# Side-chain substitutions in a minibinder against the molybdopterin synthase sulfur carrier subunit

A loop phenylalanine, flanked by leucine, asparagine and arginine side chains, is the most distinctive residue of this site on the bacterial molybdopterin synthase sulfur carrier subunit. A 92-residue minibinder is modelled against it. All structures and binding effects described here come from computation, not from measurement.

Target sequence: MNHEPISEDIQITVKLFAIFQEILATDEMQITLASGTSVSQIFDRLVSQHPHLEKWRSLTRYAVNLNFAEPQTILKNGDEVALIPPVSGG

Starting binder sequence: DDEEDEEELELIEFLARKLEKFNSRMLFLFRMLRKNKREGSPEALKNIAIIMEVFDEFIAALEKEGDEDAEELIAALKRLLSRIRRKIAAAQ

That phenylalanine is target Phe68, which helix 3 of the binder covers while also reaching target Arg61 and Val87. Helix 2 crosses target Phe17, Ala63, Leu66, Ala82 and Ile84. Substitutions are always in the binder, and each mutant is compared with the parent, the best design up to that point.

## The Val87 edge and the face of helix 2

The first mutant changes Glu57 to Met and Phe58 to Asn in helix 3, where Glu57 grazes target Val87 and Phe58 rests against it. The predicted affinity trails that of the parent. Met57 now packs on Val87, but Asn58 hardly reaches it, and contacts with target Ile84 and Arg61 lapse elsewhere. Methionine may not make up for replacing a nonpolar ring with a small amide.

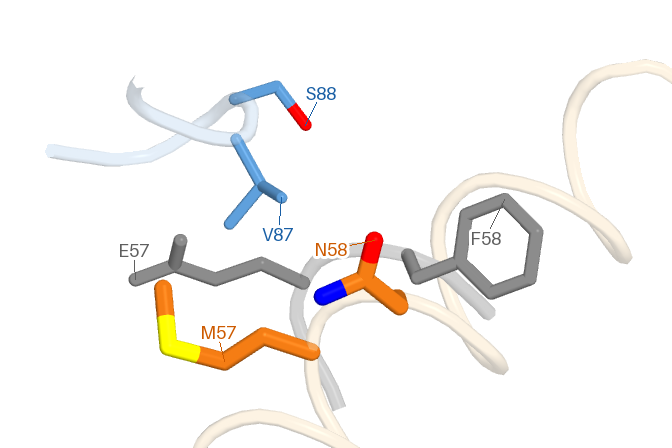
Glu57 to Met and Phe58 to Asn beside target Val87 and Ser88, with old side chains gray, new ones orange and target residues blue. Each close-up shows one of several predicted models, with close polar atoms joined by dashes; some don't hold up in repeat predictions, and the text doesn't count them.

Met32 to Val is paired with Phe58 to Tyr. Met32, in helix 2, spans target Ala63, Leu66, Asn67 and Phe68, while Phe58 meets Val87. The pair is predicted to harm binding. Tyr58 keeps its contact, whereas Val32 retains only Leu66, which makes the shorter side chain at 32 the likelier cause.

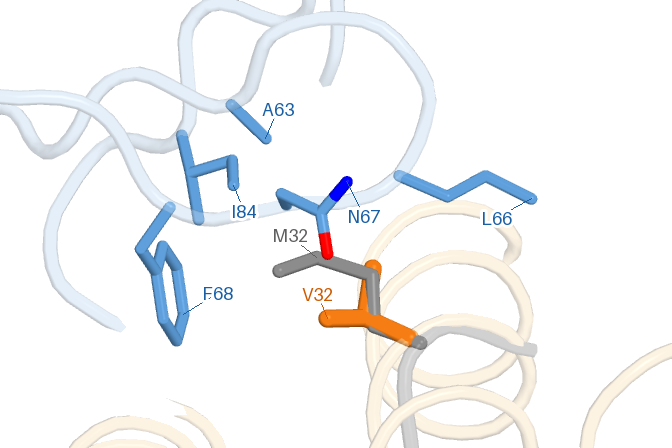
Met32 to Val near target Ala63, Leu66, Asn67, Phe68 and Ile84.

Phe30, a helix 2 residue with no lasting target contact, is changed to Ala. Engineered into the parent, the substitution roughly preserves modelled binding and is not retained. Ala30 also stays clear of the target, so the ring seems to add little, although binder Leu29 loses touch with target Ile84.

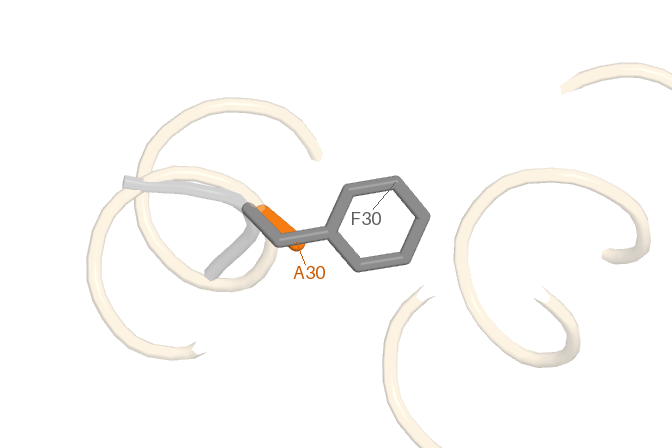
Phe30 to Ala, with no target residue near enough to be drawn.

The next mutant combines Phe28 to Ser with Ala61 to Val. Phe28, in helix 2, lies on target Phe17, Leu66, Ala82 and Ile84; binder Ala61, in helix 3, only brushes Val87. Predicted affinity falls far below the parent's. The complex cannot be modelled with confidence, so no new contacts can be assigned. Removing a large ring from a hydrophobic patch is a plausible cause, though Val61 may contribute.

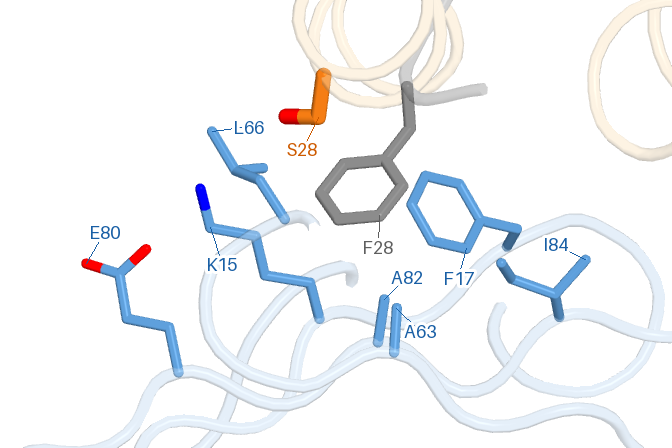
Phe28 to Ser near target Phe17, Leu66, Ala82 and Ile84.

Arg25 to Ala and Leu33 to Ala both fall in helix 2. Arg25 packs on target Phe17, Ile84 and Pro85 and hydrogen-bonds to the Pro86 backbone, while Leu33 has no steady contact. The pair is predicted to benefit binding, and this mutant becomes the parent. Ala25 keeps Phe17 and Pro85 but gives up Ile84 and the hydrogen bond, and binder Met26 gains Val87. A small side chain may let the helix settle better on this nonpolar surface, but neither substitution is tested alone.

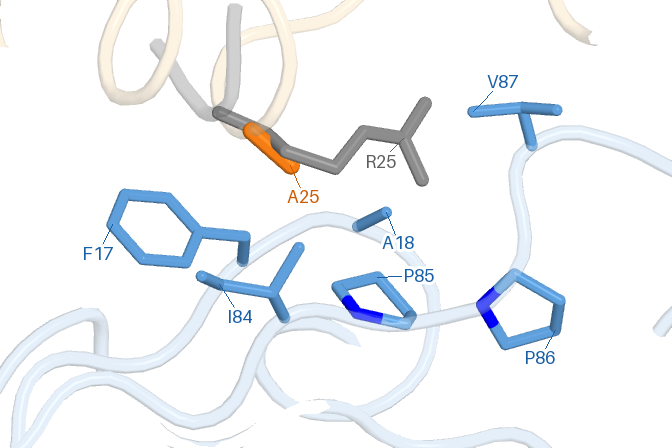
Arg25 to Ala near target Phe17, Ile84, Pro85 and Pro86.

## Around Phe68 and the Phe17 patch

Phe22 to Lys alters a helix 1 residue that makes no steady target contact, and Val54 to Ile alters a helix 3 residue that touches target Arg61. Together they tighten modelled binding, and both are carried forward. Lys22 remains away from the target, while Ile54 reaches Phe68 as well as Arg61. The extra carbon plausibly fills space beside the ring, although Lys22 could help indirectly.

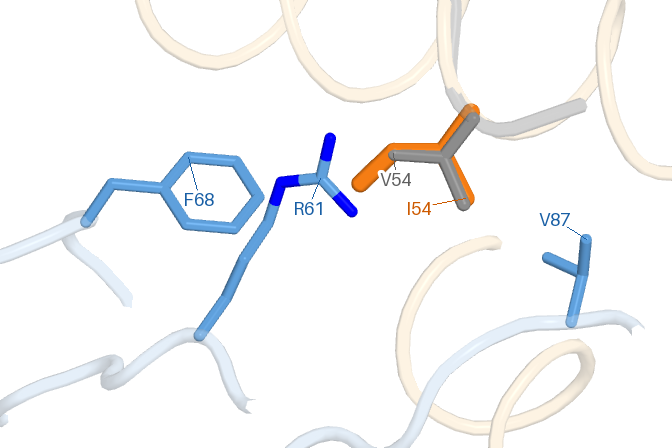
Val54 to Ile near target Arg61, Phe68 and Val87.

Ile51 to Val and Phe58 to His change helix 3 residues that rest on target Phe68 and Val87, respectively. The computed affinity trails the parent's by a wide margin. Both new side chains keep their partners, and binder Phe28 gains Ala63 and Ile84, but Ala25, Met26 and Leu29 lose their contacts with target Pro85, Val87 and Phe68. Smaller or more polar side chains on helix 3 may unsettle the seating of helix 2.

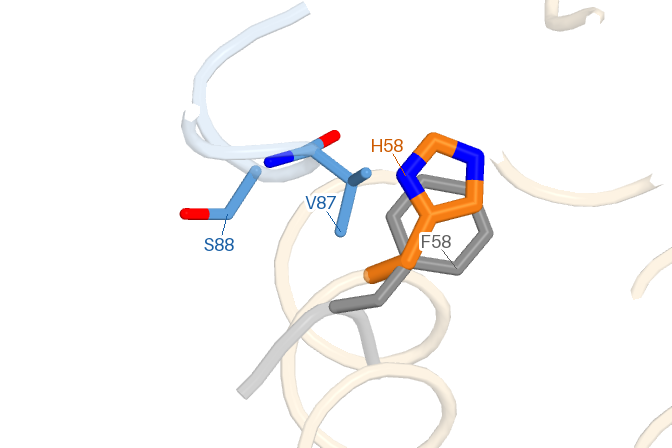
Phe58 to His beside target Val87 and Ser88.

Phe28 to Ile is combined with Leu29 to Val. In this parent, Phe28 covers target Phe17, Leu66 and Ala82, and Leu29 bridges Phe68 and Ile84. The predicted effect on binding is severely harmful. Ile28 holds only Phe17 and Val29 only Ile84; despite some new contacts nearby, binder Asn36 and Asn47 lose hydrogen bonds to the target's Leu66 backbone and Asn67. Hydrophobicity alone appears insufficient, since these smaller, β-branched residues cover less of the site.

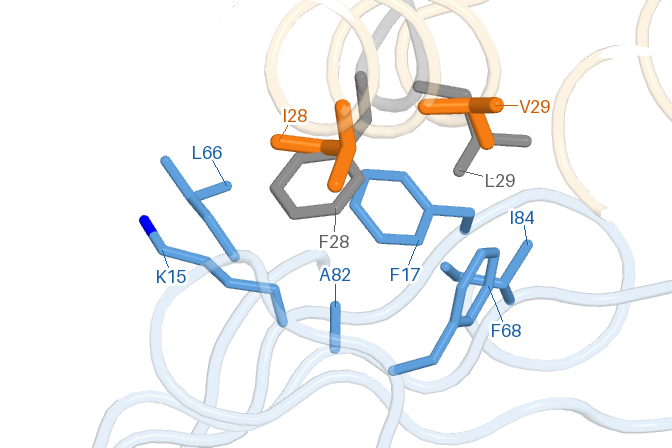
Phe28 to Ile and Leu29 to Val near target Phe17, Leu66, Phe68, Ala82 and Ile84.

Phe28 to Lys and Ile54 to Ala replace the ring over target Phe17, Leu66 and Ala82 and the side chain against Arg61 and Phe68. The combination greatly loosens predicted binding. No reliable arrangement of the complex emerges. Placing a charge on a nonpolar patch and opening a gap beside Phe68 could each be responsible.

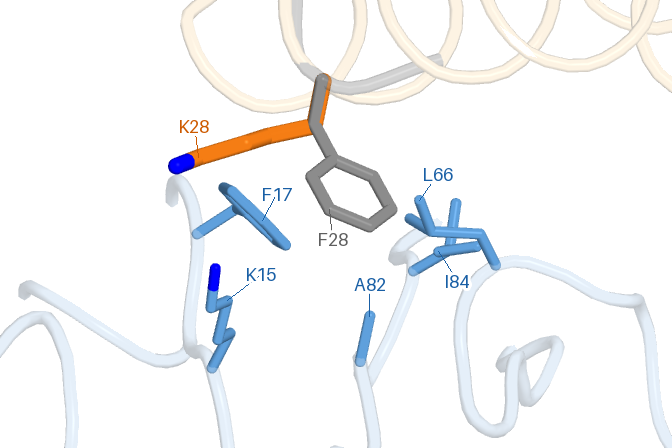
Phe28 to Lys near target Phe17, Leu66, Ala82 and Ile84, with the mutant laid onto the parent's pose.

Ile50, which touches target Phe68, is changed to Trp, and Phe58, on Val87, to Met. The expected affinity is far below that of the parent. Trp50 contacts both Arg61 and Phe68, but the binder shifts on the target and Met58 leaves Val87, merely skimming Phe17. Contacts with target Pro85 and the Leu66 backbone also disappear. The bulky indole may displace the binder, or the lost ring at 58 may let it slide.

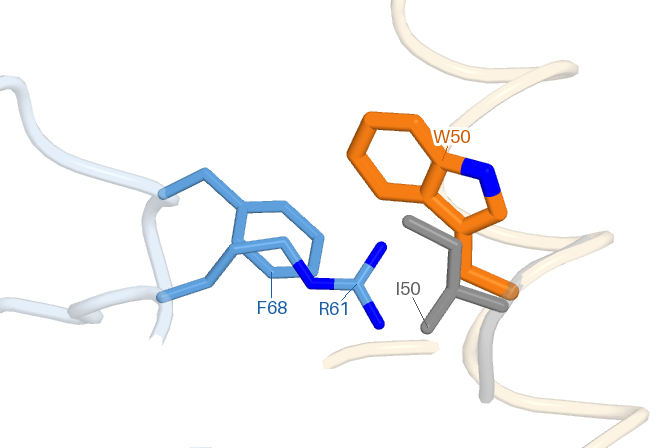
Ile50 to Trp near target Arg61 and Phe68, with the parent laid onto the new pose.

## The Asn67 loop and its neighbours

Glu43, in helix 3, lightly touches target Asn67 and is changed to Arg. The substitution is predicted to be beneficial and passes into the parent. Arg43 packs on Asn67, and binder Ser24 gains a hydrogen bond to the backbone of target Ala18. The target is acidic overall, so removing a negative charge may matter as much as the closer contact.

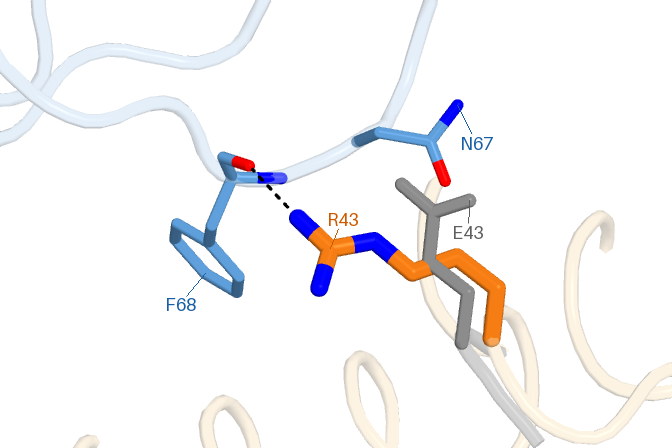
Glu43 to Arg beside target Asn67 and Phe68.

Arg43 to Glu, a reversion at the residue facing target Asn67, accompanies Asn47 to Ser. Asn47, in helix 3, hydrogen-bonds to Asn67 and the Phe68 backbone and also packs on Phe68. The pair loosens modelled binding. Glu43 again only grazes Asn67, and Ser47 keeps the packing without the hydrogen bonds, probably because it is too short. Since the reversion undoes an earlier gain, the serine's own cost is uncertain.

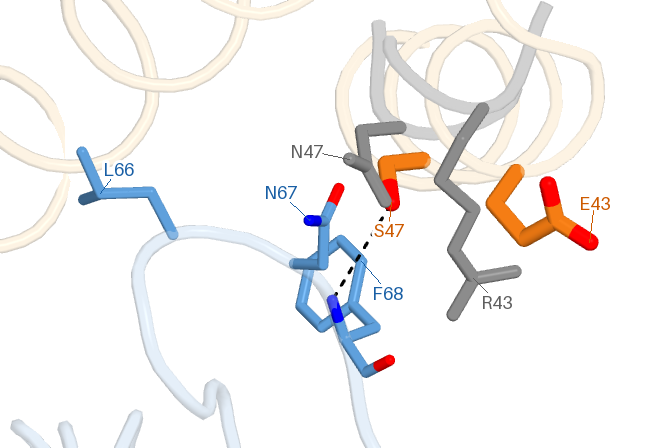
Asn47 to Ser and Arg43 to Glu near target Leu66, Asn67 and Phe68.

Asn47 to Ser, at the same link to target Asn67 and Phe68, is next joined by Phe28 to Tyr, over Phe17, Leu66 and Ala82. Predicted affinity trails that of the parent. Tyr28 keeps the partners of the original ring, while Ser47 loses the hydrogen bonds and has only marginal contact with Phe68. This points toward position 47, though the added hydroxyl at 28 may also carry a cost.

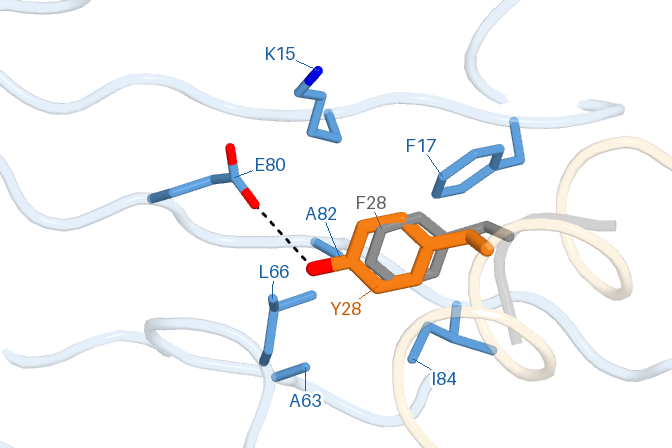
Phe28 to Tyr near target Phe17, Ala63, Leu66, Ala82 and Ile84.

Met32 to Ile is made alone, at the residue spanning target Ala63, Leu66, Asn67 and Phe68. It is predicted to be very harmful to binding. Ile32, like Val32 earlier, reaches only Leu66, and binder Asn47 loses its hydrogen bond to Asn67. Isoleucine is about as large as methionine, so shape probably matters: a long, flexible chain can extend along this loop where a β-branched one cannot.

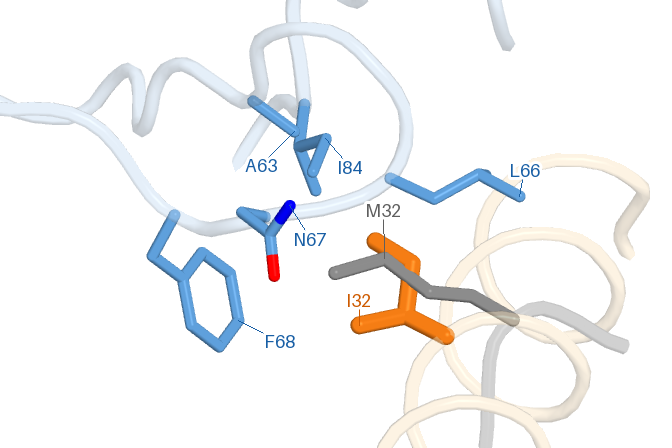
Met32 to Ile near target Ala63, Leu66, Asn67, Phe68 and Ile84.

## The rim at Arg61, Asn67 and Val87

Glu57, which in this parent forms a salt bridge with target Arg61, is changed to Val. Modelled binding is essentially preserved, and the parent stays. Val57 packs on Val87, and binder Asn23 and Phe58 pick up contacts with target Ser88 and Gly89. Either these offset the lost salt bridge or the bridge is worth little.

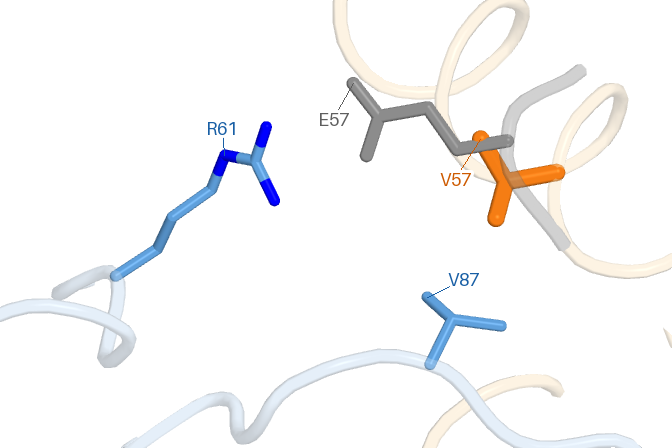
Glu57 to Val near target Arg61 and Val87.

Lys35 to Arg and Arg43 to Phe change residues lying against target Leu66 and Asn67, respectively. The computed affinity about equals that of the parent, which is kept. Arg35 maintains the Leu66 contact, while Phe43 scarcely meets Asn67. Unless Arg35 compensates, this suggests that avoiding glutamate at 43 matters more than having arginine there.

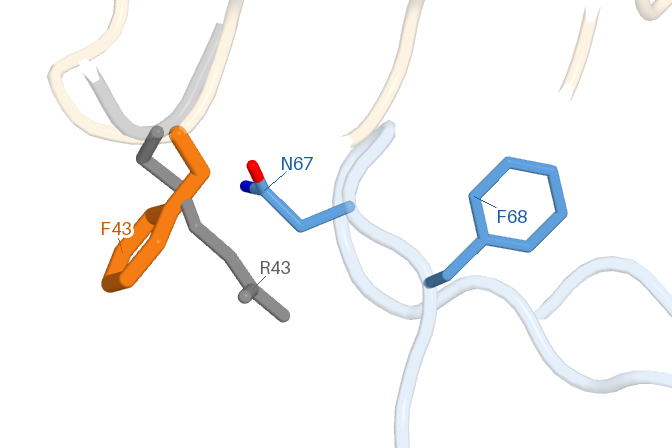
Arg43 to Phe beside target Asn67 and Phe68.

Met26, a helix 2 residue packed on target Val87, is changed to Tyr. For predicted binding, the substitution is strongly harmful. Tyr26 still packs on Val87 and adds a hydrogen bond to its backbone, and binder Ile54 gains Val87 too. However, binder Phe58 loses Val87, Leu29 loses Phe68, and the Glu57 salt bridge breaks. The rigid ring may crowd its neighbours at a cost the new bond cannot repay.

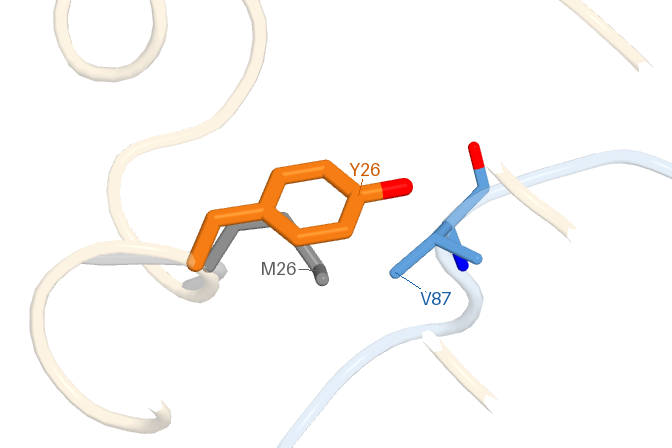
Met26 to Tyr beside target Val87.

Glu57 to Ser replaces the salt-bridge partner of target Arg61 with a small, neutral side chain. Engineered into the parent, it leaves predicted binding about unchanged and is not adopted. Ser57 only brushes Val87, and binder Ser24 loses its hydrogen bond to target Ala18. With little new packing to compensate, the salt bridge appears dispensable.

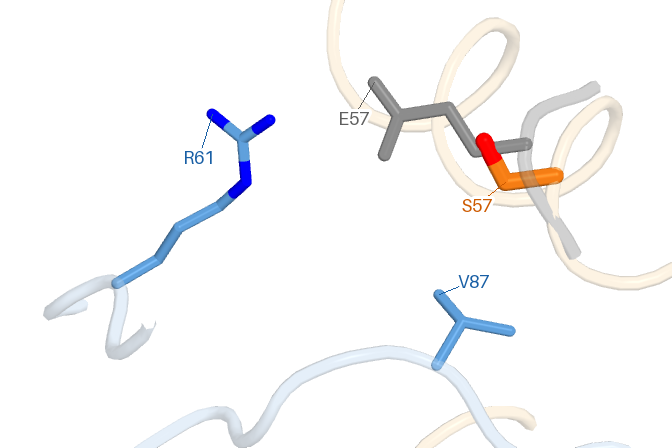
Glu57 to Ser near target Arg61 and Val87.

## The resulting interface

The best design carries Phe22 to Lys, Arg25 to Ala, Leu33 to Ala, Glu43 to Arg and Val54 to Ile. It is predicted to bind far better than the starting design, and its interface is modelled with confidence.

Final binder sequence: DDEEDEEELELIEFLARKLEKKNSAMLFLFRMARKNKREGSPRALKNIAIIMEIFDEFIAALEKEGDEDAEELIAALKRLLSRIRRKIAAAQ

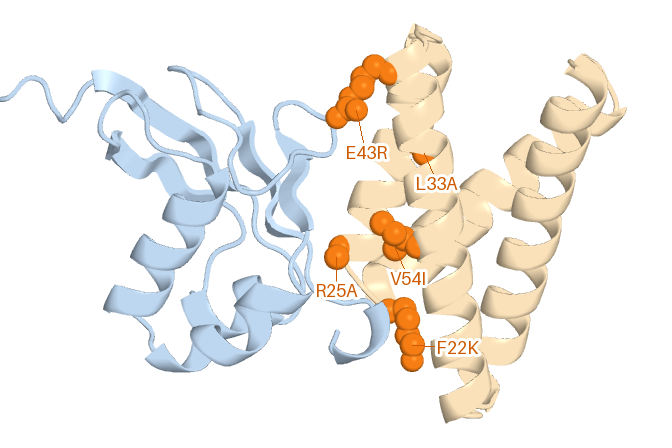
The whole final complex, with the target pale blue, the binder pale orange and side chains that differ from the start as orange spheres.

The predictions favor a well-fitted hydrophobic face on helix 2: phenylalanine at 28 over target Phe17, Leu66 and Ala82, leucine at 29, and flexible methionines at 32, along the Leu66 to Phe68 loop, and 26, against Val87. A small residue suits position 25 beside target Pro85. On helix 3 they favor isoleucines at 50, 51 and 54 around target Phe68, phenylalanine at 58 on Val87, asparagine at 47 for hydrogen bonds to the loop, and a non-acidic residue at 43. Positions 30 and 57 appear tolerant.

The clearest things to avoid, by prediction, are β-branching at 32 and tyrosine at 26, each tested alone. Paired substitutions also argue, less directly, against small, branched or charged residues at 28, tryptophan at 50, shortening 47 and replacing Phe58. An added contact is a poor trade when it disturbs the surrounding packing.